Student: The surface this nanobody covers is a helix and a neighbouring strand on its target, a DciA family protein from Burkholderiales.

The target sequence is: MSITLKTPMNMQQAMHGSPMLAQLMRMAEETRACMAVIRPLLPAALRGAVRPGPMQDGTWCLLIAHTAAAAKLRQLAPALLAALRAKGHEVQTLRFKVQPPPDSKIQEKTRWP

The starting binder, numbered sequentially rather than by an antibody scheme, is: EVQLLESGGGEVQPGGSLRLSCAASGFKLSGTAASWYRQAPGKQREWVSVIEGDDESYYAESVKGRFTISRDNAKNTLYLQMSSLRAEDTAVYYCARLLYSGDTITFVSWGQGTLVTVKP

Modelled complex:
């Protein structure tokens, strides 16, 4: 008996009976495939600044750590979008959204008139 | 009604030059982003160059210093001046219309392509 196995059901049983897990893995694979396409086109310094965001209706949102990285990525956007379409991904539009860190955006939370 | 028509392709010797044209109709090129792409036989389409609405231009590393993208807004035409051509530049060349809208960039349309053959 393996010491890695717990008293609950084994991992093979859980994966066999879960259509939701299969669907979640397919969604994750689609996003991972798109990132794999664009990642080689990014300079190494930018790769840590870009995270995949949601994809809806042919628009894929890229979450970007800060404004300077977004400016550089805008210059690369035609190459990124072309590579995605050449690989057969149904992406017509890329959106670049600066992802604010929670603590660094306290100043931007001022919504006074 | 929106069309992009490439022309200027042909056969050329290594080291030679060609100028490709992309005539746009149904929309204005001024103030928009436009790009050149190419596809060699049996290979994936690759980006070559882009000119943005403010006329800043960018190039793939493989063509930098040899190709120049430009635009004539009066003629509504995009150009690609190619020099120092090599065998690996043999491909069908396409122009593409791109639109920036705030924080997005969208592919709108392609041209039909023009063949450039650099004889070995």
């Amino acid at each position: 008996m393996s010491i890695t196995l717990k008293t609950p059901m084994n991992m093979q049983q859980a994966m066999h009976g879960s259509p939701m897990l299969a669907q979640l893995m397919r969604m994750a694979e689609e996003t991972r495939a798109c990132m794999a396409v664009i990642r080689p086109l990014l300079p190494a310094a930018l790769r840590g600044a870009v995270r995949p965001g949601p994809m809806q209706d042919g628009t894929w949102c890229l979450l970007i750590a800060h404004t300077a990285a977004a400016a550089k990525l805008r210059q690369l956007a035609p190459a990124l979008l072309a590579a995605l379409r050449a690989k057969g991904h149904e992406v017509q539009t890329l959106r670049f959204k600066v992802q604010p860190p929670p603590d660094s955006k306290i100043q931007e939370k001022t919504r006074w008139p | 009604e929106v069309q992009l028509l490439e022309s200027g392709g042909g056969e050329v010797q290594p080291g030679g030059s060609l100028r490709l044209s992309c005539a746009a109709s149904g929309f204005k090129l001024s103030g928009t982003a436009a790009s050149w792409y190419r596809q060699a036989p049996g290979k994936q389409r690759e980006w070559v160059s882009v000119i943005e609405g403010d006329d800043e231009s960018y190039y793939a590393e493989s063509v930098k210093g040899r190709f120049t993208i430009s635009r004539d807004n009066a003629k509504n035409t995009l150009y690609l001046q190619m020099s120092s051509l090599r065998a690996e530049d043999t491909a069908v060349y396409y122009c593409a219309r791109l639109l920036y809208s705030g924080d997005t960039i969208t592919f709108v349309s392609w041209g039909q392509g023009t063949l450039v053959t650099v004889k070995p």

How do they meet?

Tutor: Structures and binding effects alike are computed, not measured, and may be mistaken. The binder's framework and CDR2 lie against the target helix, Arg74 to Lys87. CDR3 residues 103, 105 and 107 form backbone hydrogen bonds with target Phe96, Leu94 and Gln92. Each round is compared with the incumbent, the best design so far.

Student: Would the binder with Tyr58 to Arg and Asp103 to Trp bind less well?

Tutor: Yes, it is predicted to bind less well. Tyr58 rests on target Gln75, and Asp103 forms a salt bridge with target Arg95. Losing that charge pair may matter, but the variant has no reliable pose to inspect.

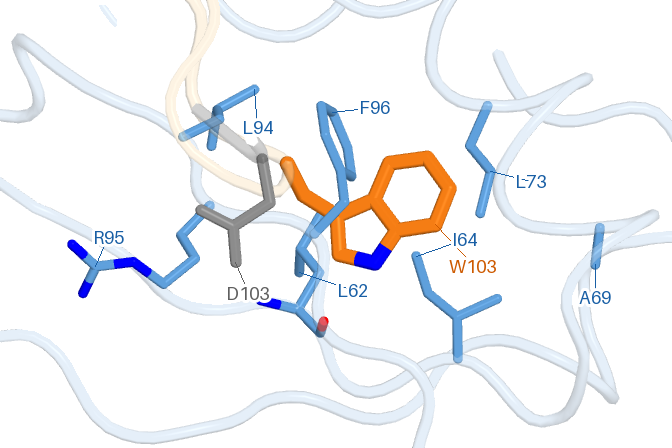
Asp103 to Trp is overlaid on the earlier pose near target Arg95 and Phe96, with the old side chain gray, the new orange and the target blue. Each close-up shows one of several predicted models, with close polar atoms joined by dashes; the text goes by what most predictions agree on, which may be fewer bonds.

Student: Gain, loss or no change from Leu98 to Gly and Thr104 to Ile?

Tutor: A predicted loss. Binder Leu98 covers target Pro78, and Thr104 lies against target Thr93 and Arg95. The new contacts are uncertain, though glycine would remove nonpolar surface and might loosen CDR3.

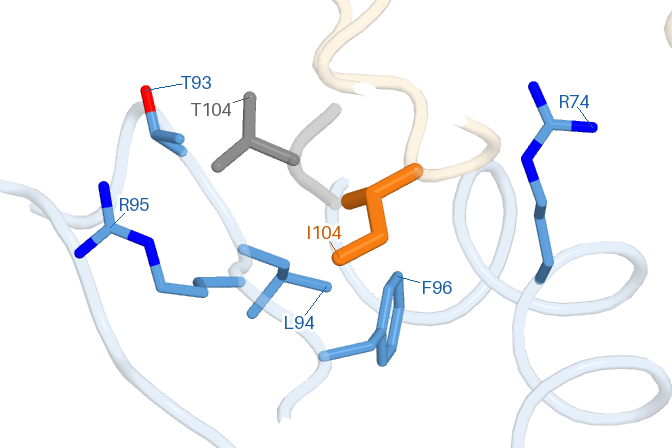
Thr104 to Ile is overlaid on the earlier pose beside target Thr93 and Arg95.

Student: Would Thr104 to Leu and Ile105 to Arg hurt how the binder sticks?

Tutor: Yes, they are predicted to hurt. Thr104 meets the target strand, while Ile105 nestles among target Ala77, Pro78 and Phe96. No dependable pose emerges, perhaps because a charge is costly in that nonpolar patch.

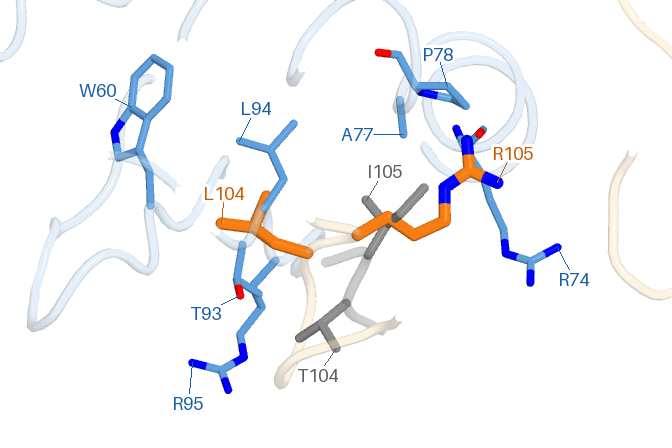
Thr104 to Leu and Ile105 to Arg are overlaid on the earlier pose near target Ala77, Pro78 and Thr93.

Student: With Glu56 to Ser and Tyr58 to Arg, does it bind less or more avidly?

Tutor: More avidly, by prediction, and both substitutions carry forward. Position 56 has no steady contact before or after. Arg58 still lies against target Gln75 and adds a hydrogen bond to its backbone. That plausibly helps, although removing the glutamate could contribute too.

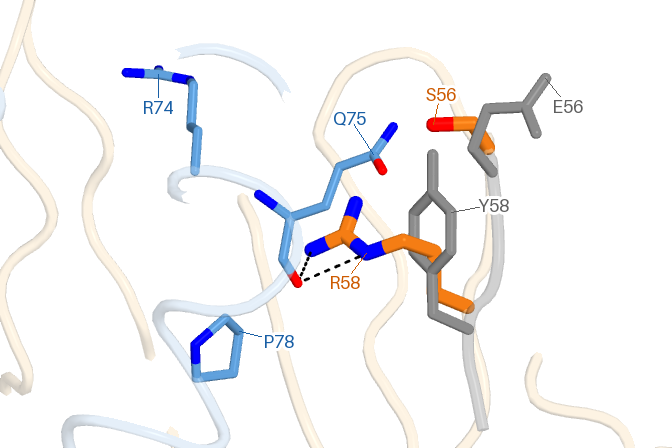
Tyr58 to Arg and Glu56 to Ser appear with target Arg74, Gln75 and Pro78.

Student: Do Ile105 to Phe and Phe107 to Leu make it bind better?

Tutor: Yes, predicted binding rises greatly, making this the incumbent. Phe105 keeps isoleucine's contacts with target Ala77, Leu81 and Phe96 and also reaches Pro78. Leu107 trades packing against target Arg85 and Gln92 for Leu81, and both positions stay paired with the target backbone. Together they probably fit the space between helix and strand better.

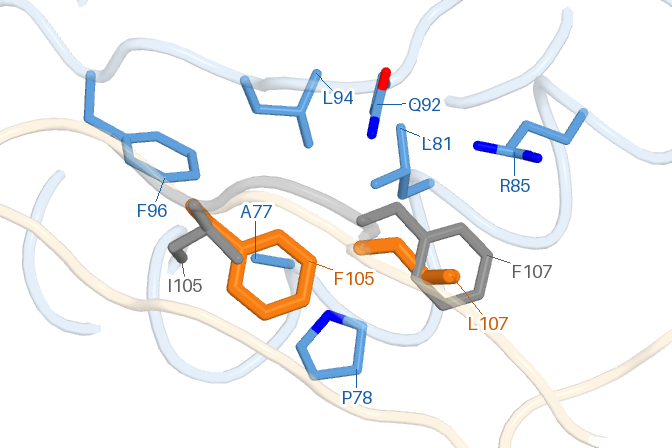
Ile105 to Phe and Phe107 to Leu appear with target Pro78, Leu81 and Phe96.

Student: Do Tyr100 to Gln and Gly102 to Glu favour binding or disfavour it?

Tutor: Neither, the predictions suggest, so the incumbent stays. Gln100 loses tyrosine's hydrogen bond to the backbone of target Arg74. Position 102 goes from grazing that arginine to bonding with it through its own backbone, which may compensate.

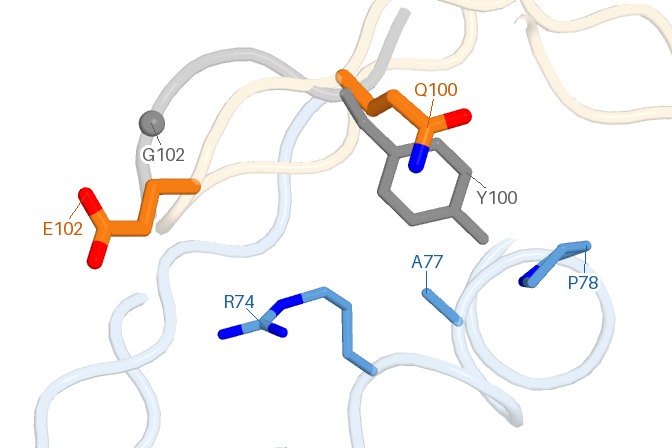
Tyr100 to Gln and Gly102 to Glu appear with target Arg74 and Pro78.

Student: Would a variant with Arg58 to Gly and Phe105 to Lys bind less well?

Tutor: Yes, far less well in the prediction, with no trustworthy pose. Glycine cannot reproduce arginine's hold on target Gln75, and lysine would bring a charge to the nonpolar site Phe105 fills. Either could be responsible.

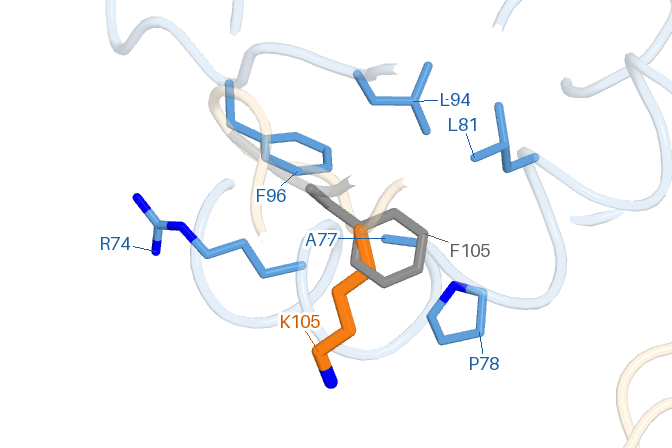
Phe105 to Lys is overlaid on the earlier pose among target Ala77, Leu81 and Phe96.

Student: Gain, loss or no change from Gly102 to Glu and Val108 to Leu?

Tutor: A predicted gain, and both join the incumbent. Position 102 only brushes target Arg74 before and after, while Leu108 newly grazes target Gln92. The benefit may be indirect: binder Tyr100 now meets target Pro78, and the backbone of binder Ser101 bonds to Arg74.

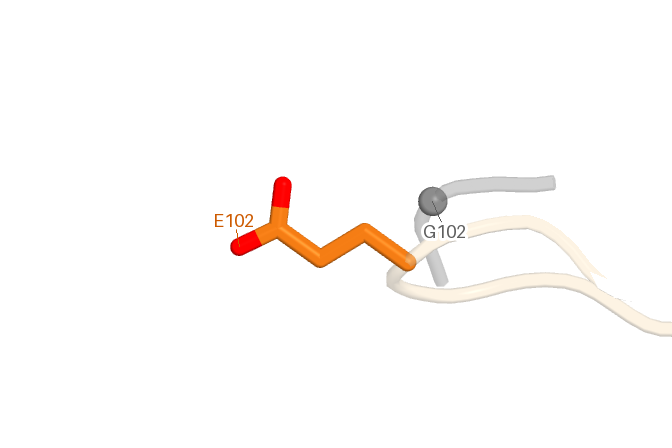
Gly102 to Glu appears with no target residue near enough to draw.

Student: Would Glu52 to Phe and Thr104 to Ser hurt binding?

Tutor: Yes, they are predicted to hurt badly. Glu52 skims target Arg74, whereas Phe52 rests on target Gln75. Ser104 keeps little of threonine's packing against target Thr93 and Arg95, perhaps for want of a methyl group. Binder Arg58 and Tyr100 also lose their hydrogen bonds to the helix.

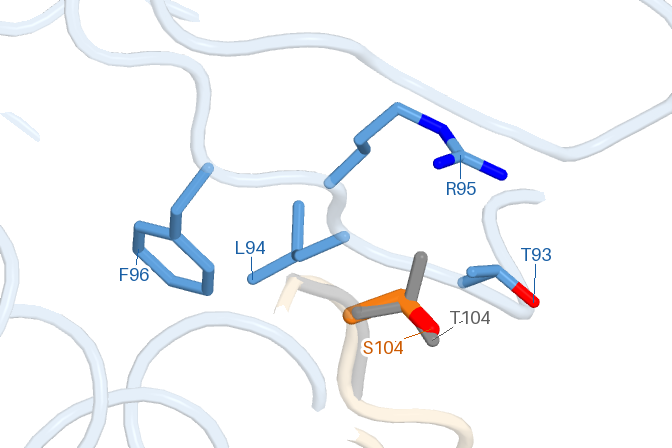
Thr104 to Ser appears beside target Thr93, Leu94 and Arg95.

Student: With Thr104 to Asp and Thr106 to His, does it bind less or more avidly?

Tutor: Much less avidly, as modelled. Asp104 adds a salt bridge to target Arg95, and His106 retains a hydrogen bond to target Thr93. However, binder Phe105 loses contact with target Phe96, and Leu107 loses one bond to target Gln92. The new charge pair apparently cannot offset a disturbed fit nearby.

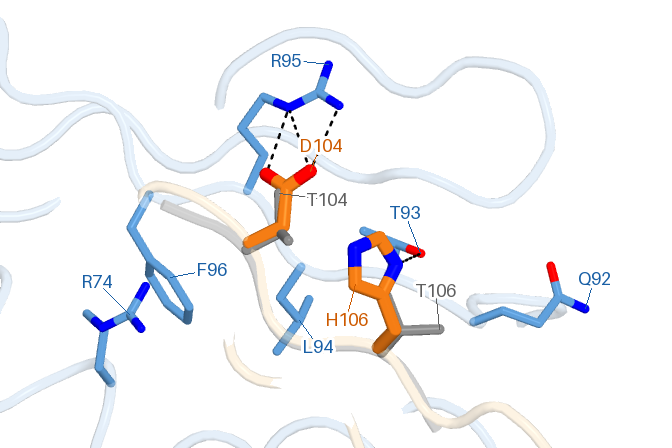
Thr104 to Asp and Thr106 to His appear with target Gln92, Thr93 and Arg95.

Student: Do Glu52 to Phe and Asp103 to Trp improve binding?

Tutor: No, predicted binding is far worse, and the variant cannot be placed with confidence. Both substitutions remove acids near target arginines: Glu52 lightly touches Arg74, and Asp103 pairs with Arg95. The salt bridge seems the larger sacrifice.

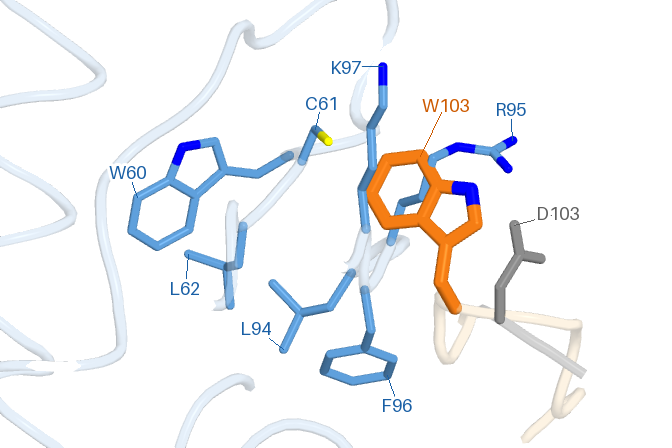
Asp103 to Trp is overlaid on the earlier pose near target Arg95, Phe96 and Lys97.

Student: Do Glu52 to Phe and Tyr100 to Asp favour binding or disfavour it?

Tutor: Neither, by prediction, so the incumbent stays. Phe52 again meets target Gln75, and binder Arg58 loses its hydrogen bond there. Asp100 replaces tyrosine's bond to target Arg74 with a salt bridge. Either Phe52 costs little, or that bridge offsets its cost.

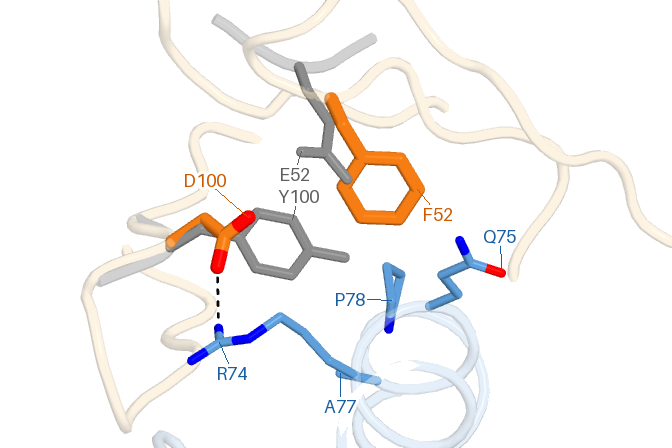
Tyr100 to Asp and Glu52 to Phe appear with target Arg74 and Gln75.

Student: Would a variant with Phe105 to Arg and Leu108 to Thr bind less well?

Tutor: Yes, it is expected to bind far less well, and its pose is unresolved. Leu108 merely grazes target Gln92, whereas Phe105 sits among target Ala77, Pro78, Leu81 and Phe96. A positive charge there is again the likelier cause.

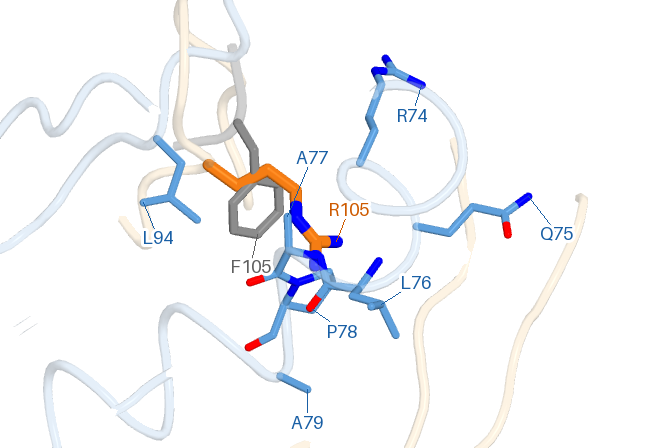
Phe105 to Arg is overlaid on the earlier pose near target Ala77, Pro78 and Leu94.

Student: Gain, loss or no change from Ser35 to Pro and Leu108 to Ile?

Tutor: A large predicted loss, with no settled pose. The faint contacts of Ser35 with target Pro78 and Leu108 with target Gln92 do not explain it. Proline may distort the nanobody's own strand.

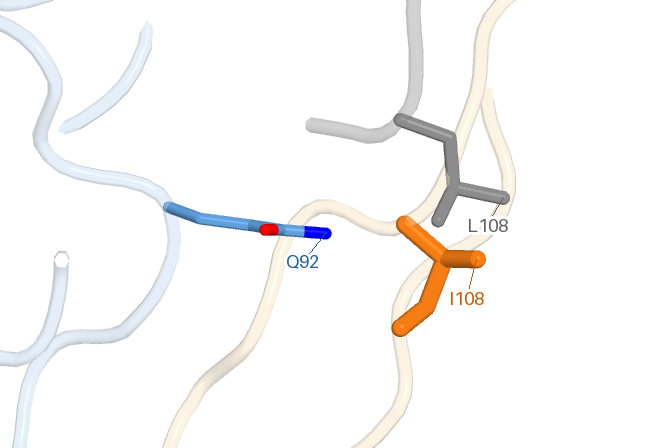
Leu108 to Ile appears with target Gln92.

Student: Would Asp103 to Trp and Leu108 to Thr hurt how it sticks?

Tutor: Yes, severely, according to the prediction. Trp103 keeps the backbone pairing and lies against target Ala70 and Phe96, but gives up the salt bridge to Arg95. Thr108 makes no steady contact, and binder Tyr100 and Ser101 lose their bonds to target Arg74. The added bulk seems a poor exchange for those polar links.

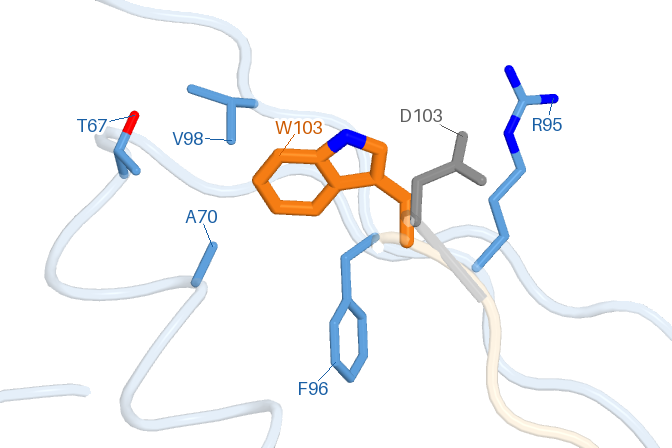
Asp103 to Trp appears with target Ala70, Arg95 and Phe96.

Student: With Thr106 to Tyr and Leu107 to Asp, does it bind less or more avidly?

Tutor: Far less avidly, as computed, and no reliable pose emerges. Thr106 hydrogen bonds to target Thr93, and Leu107 lies against target Leu81. Aspartate probably suits that greasy neighbour poorly, while tyrosine may crowd the strand.

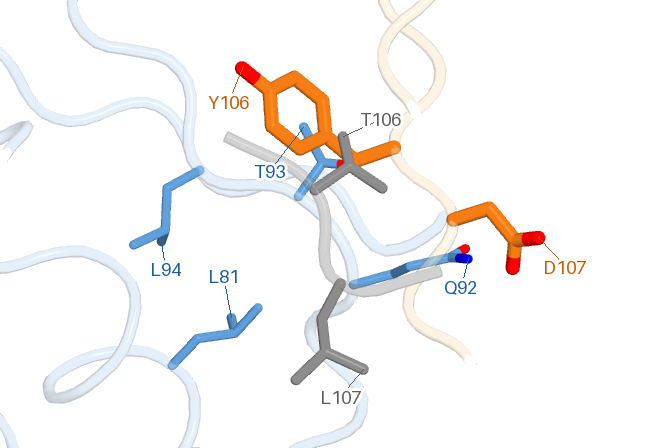
Thr106 to Tyr and Leu107 to Asp are overlaid on the earlier pose near target Leu81 and Thr93.

Student: Do Ser35 to Glu and Ser101 to Thr make it bind better?

Tutor: No, predicted binding falls sharply, leaving the new contacts uncertain. Ser35 just reaches target Pro78, where a longer, charged side chain may not fit. Ser101 bonds to target Arg74 through its backbone, which threonine could in principle also do.

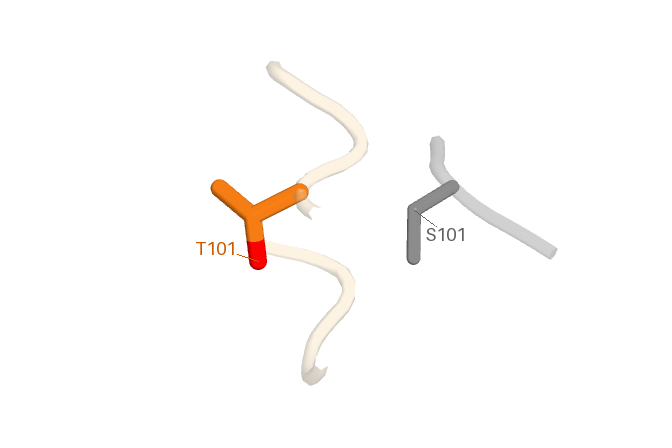
Ser101 to Thr is overlaid on the earlier pose, with no target residue near enough to draw.

Student: Do Tyr100 to Met and Ser101 to Trp favour binding or disfavour it?

Tutor: They strongly disfavour it in the prediction. Met100 only brushes target Arg74, losing tyrosine's hydrogen bond there and its contact with target Pro78. Trp101 keeps the backbone bond to Arg74, but binder Thr104 loses contact with target Thr93. Since earlier variants tolerate losing Tyr100, tryptophan's bulk or the lack of a compensating bond may matter.

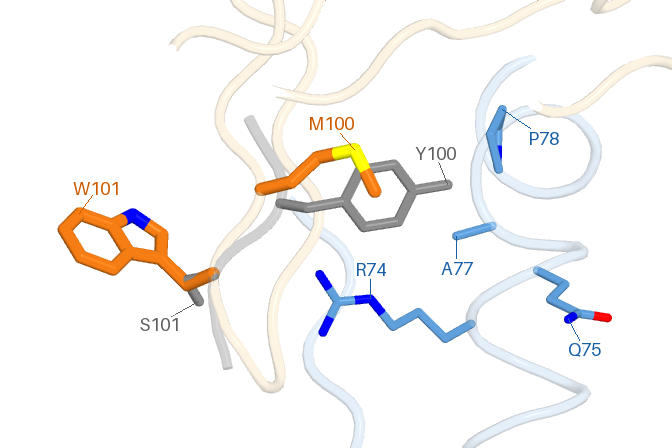
Tyr100 to Met and Ser101 to Trp appear with target Arg74 and Pro78.

Student: Which design comes out best?

Tutor: The one carrying Glu56 to Ser, Tyr58 to Arg, Gly102 to Glu, Ile105 to Phe, Phe107 to Leu and Val108 to Leu. It is predicted to bind far better than the start, with a confidently modelled interface.

Its sequence is: EVQLLESGGGEVQPGGSLRLSCAASGFKLSGTAASWYRQAPGKQREWVSVIEGDDSSRYAESVKGRFTISRDNAKNTLYLQMSSLRAEDTAVYYCARLLYSEDTFTLLSWGQGTLVTVKP

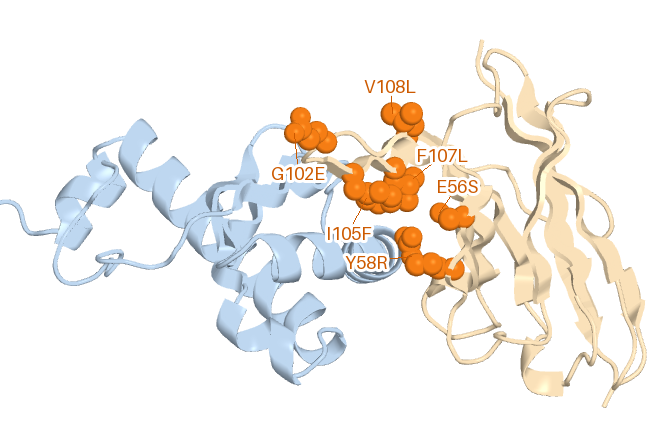
The final complex shows the target in pale blue and the binder in pale orange, with substituted side chains as orange spheres.

Student: What does this target want from a binder?

Tutor: The predictions favour a CDR3 that pairs backbones with the target from Gln92 to Phe96 and turns nonpolar side chains toward the helix: Phe105 against target Ala77, Pro78 and Leu81, and Leu107 against Leu81. Alongside, they favour Asp103 for target Arg95, and threonines at 104 and 106 beside target Thr93. Binder Arg58, Tyr100 and Ser101 supply hydrogen bonds to target Gln75 and Arg74, while binder Tyr37, Trp47 and Val50 surround Pro78.

Because substitutions come in pairs, individual credit remains an inference. Still, the predictions argue against charges at binder positions 105 and 107, tryptophan at 101 or 103, proline or glutamate at 35, and replacing Thr104.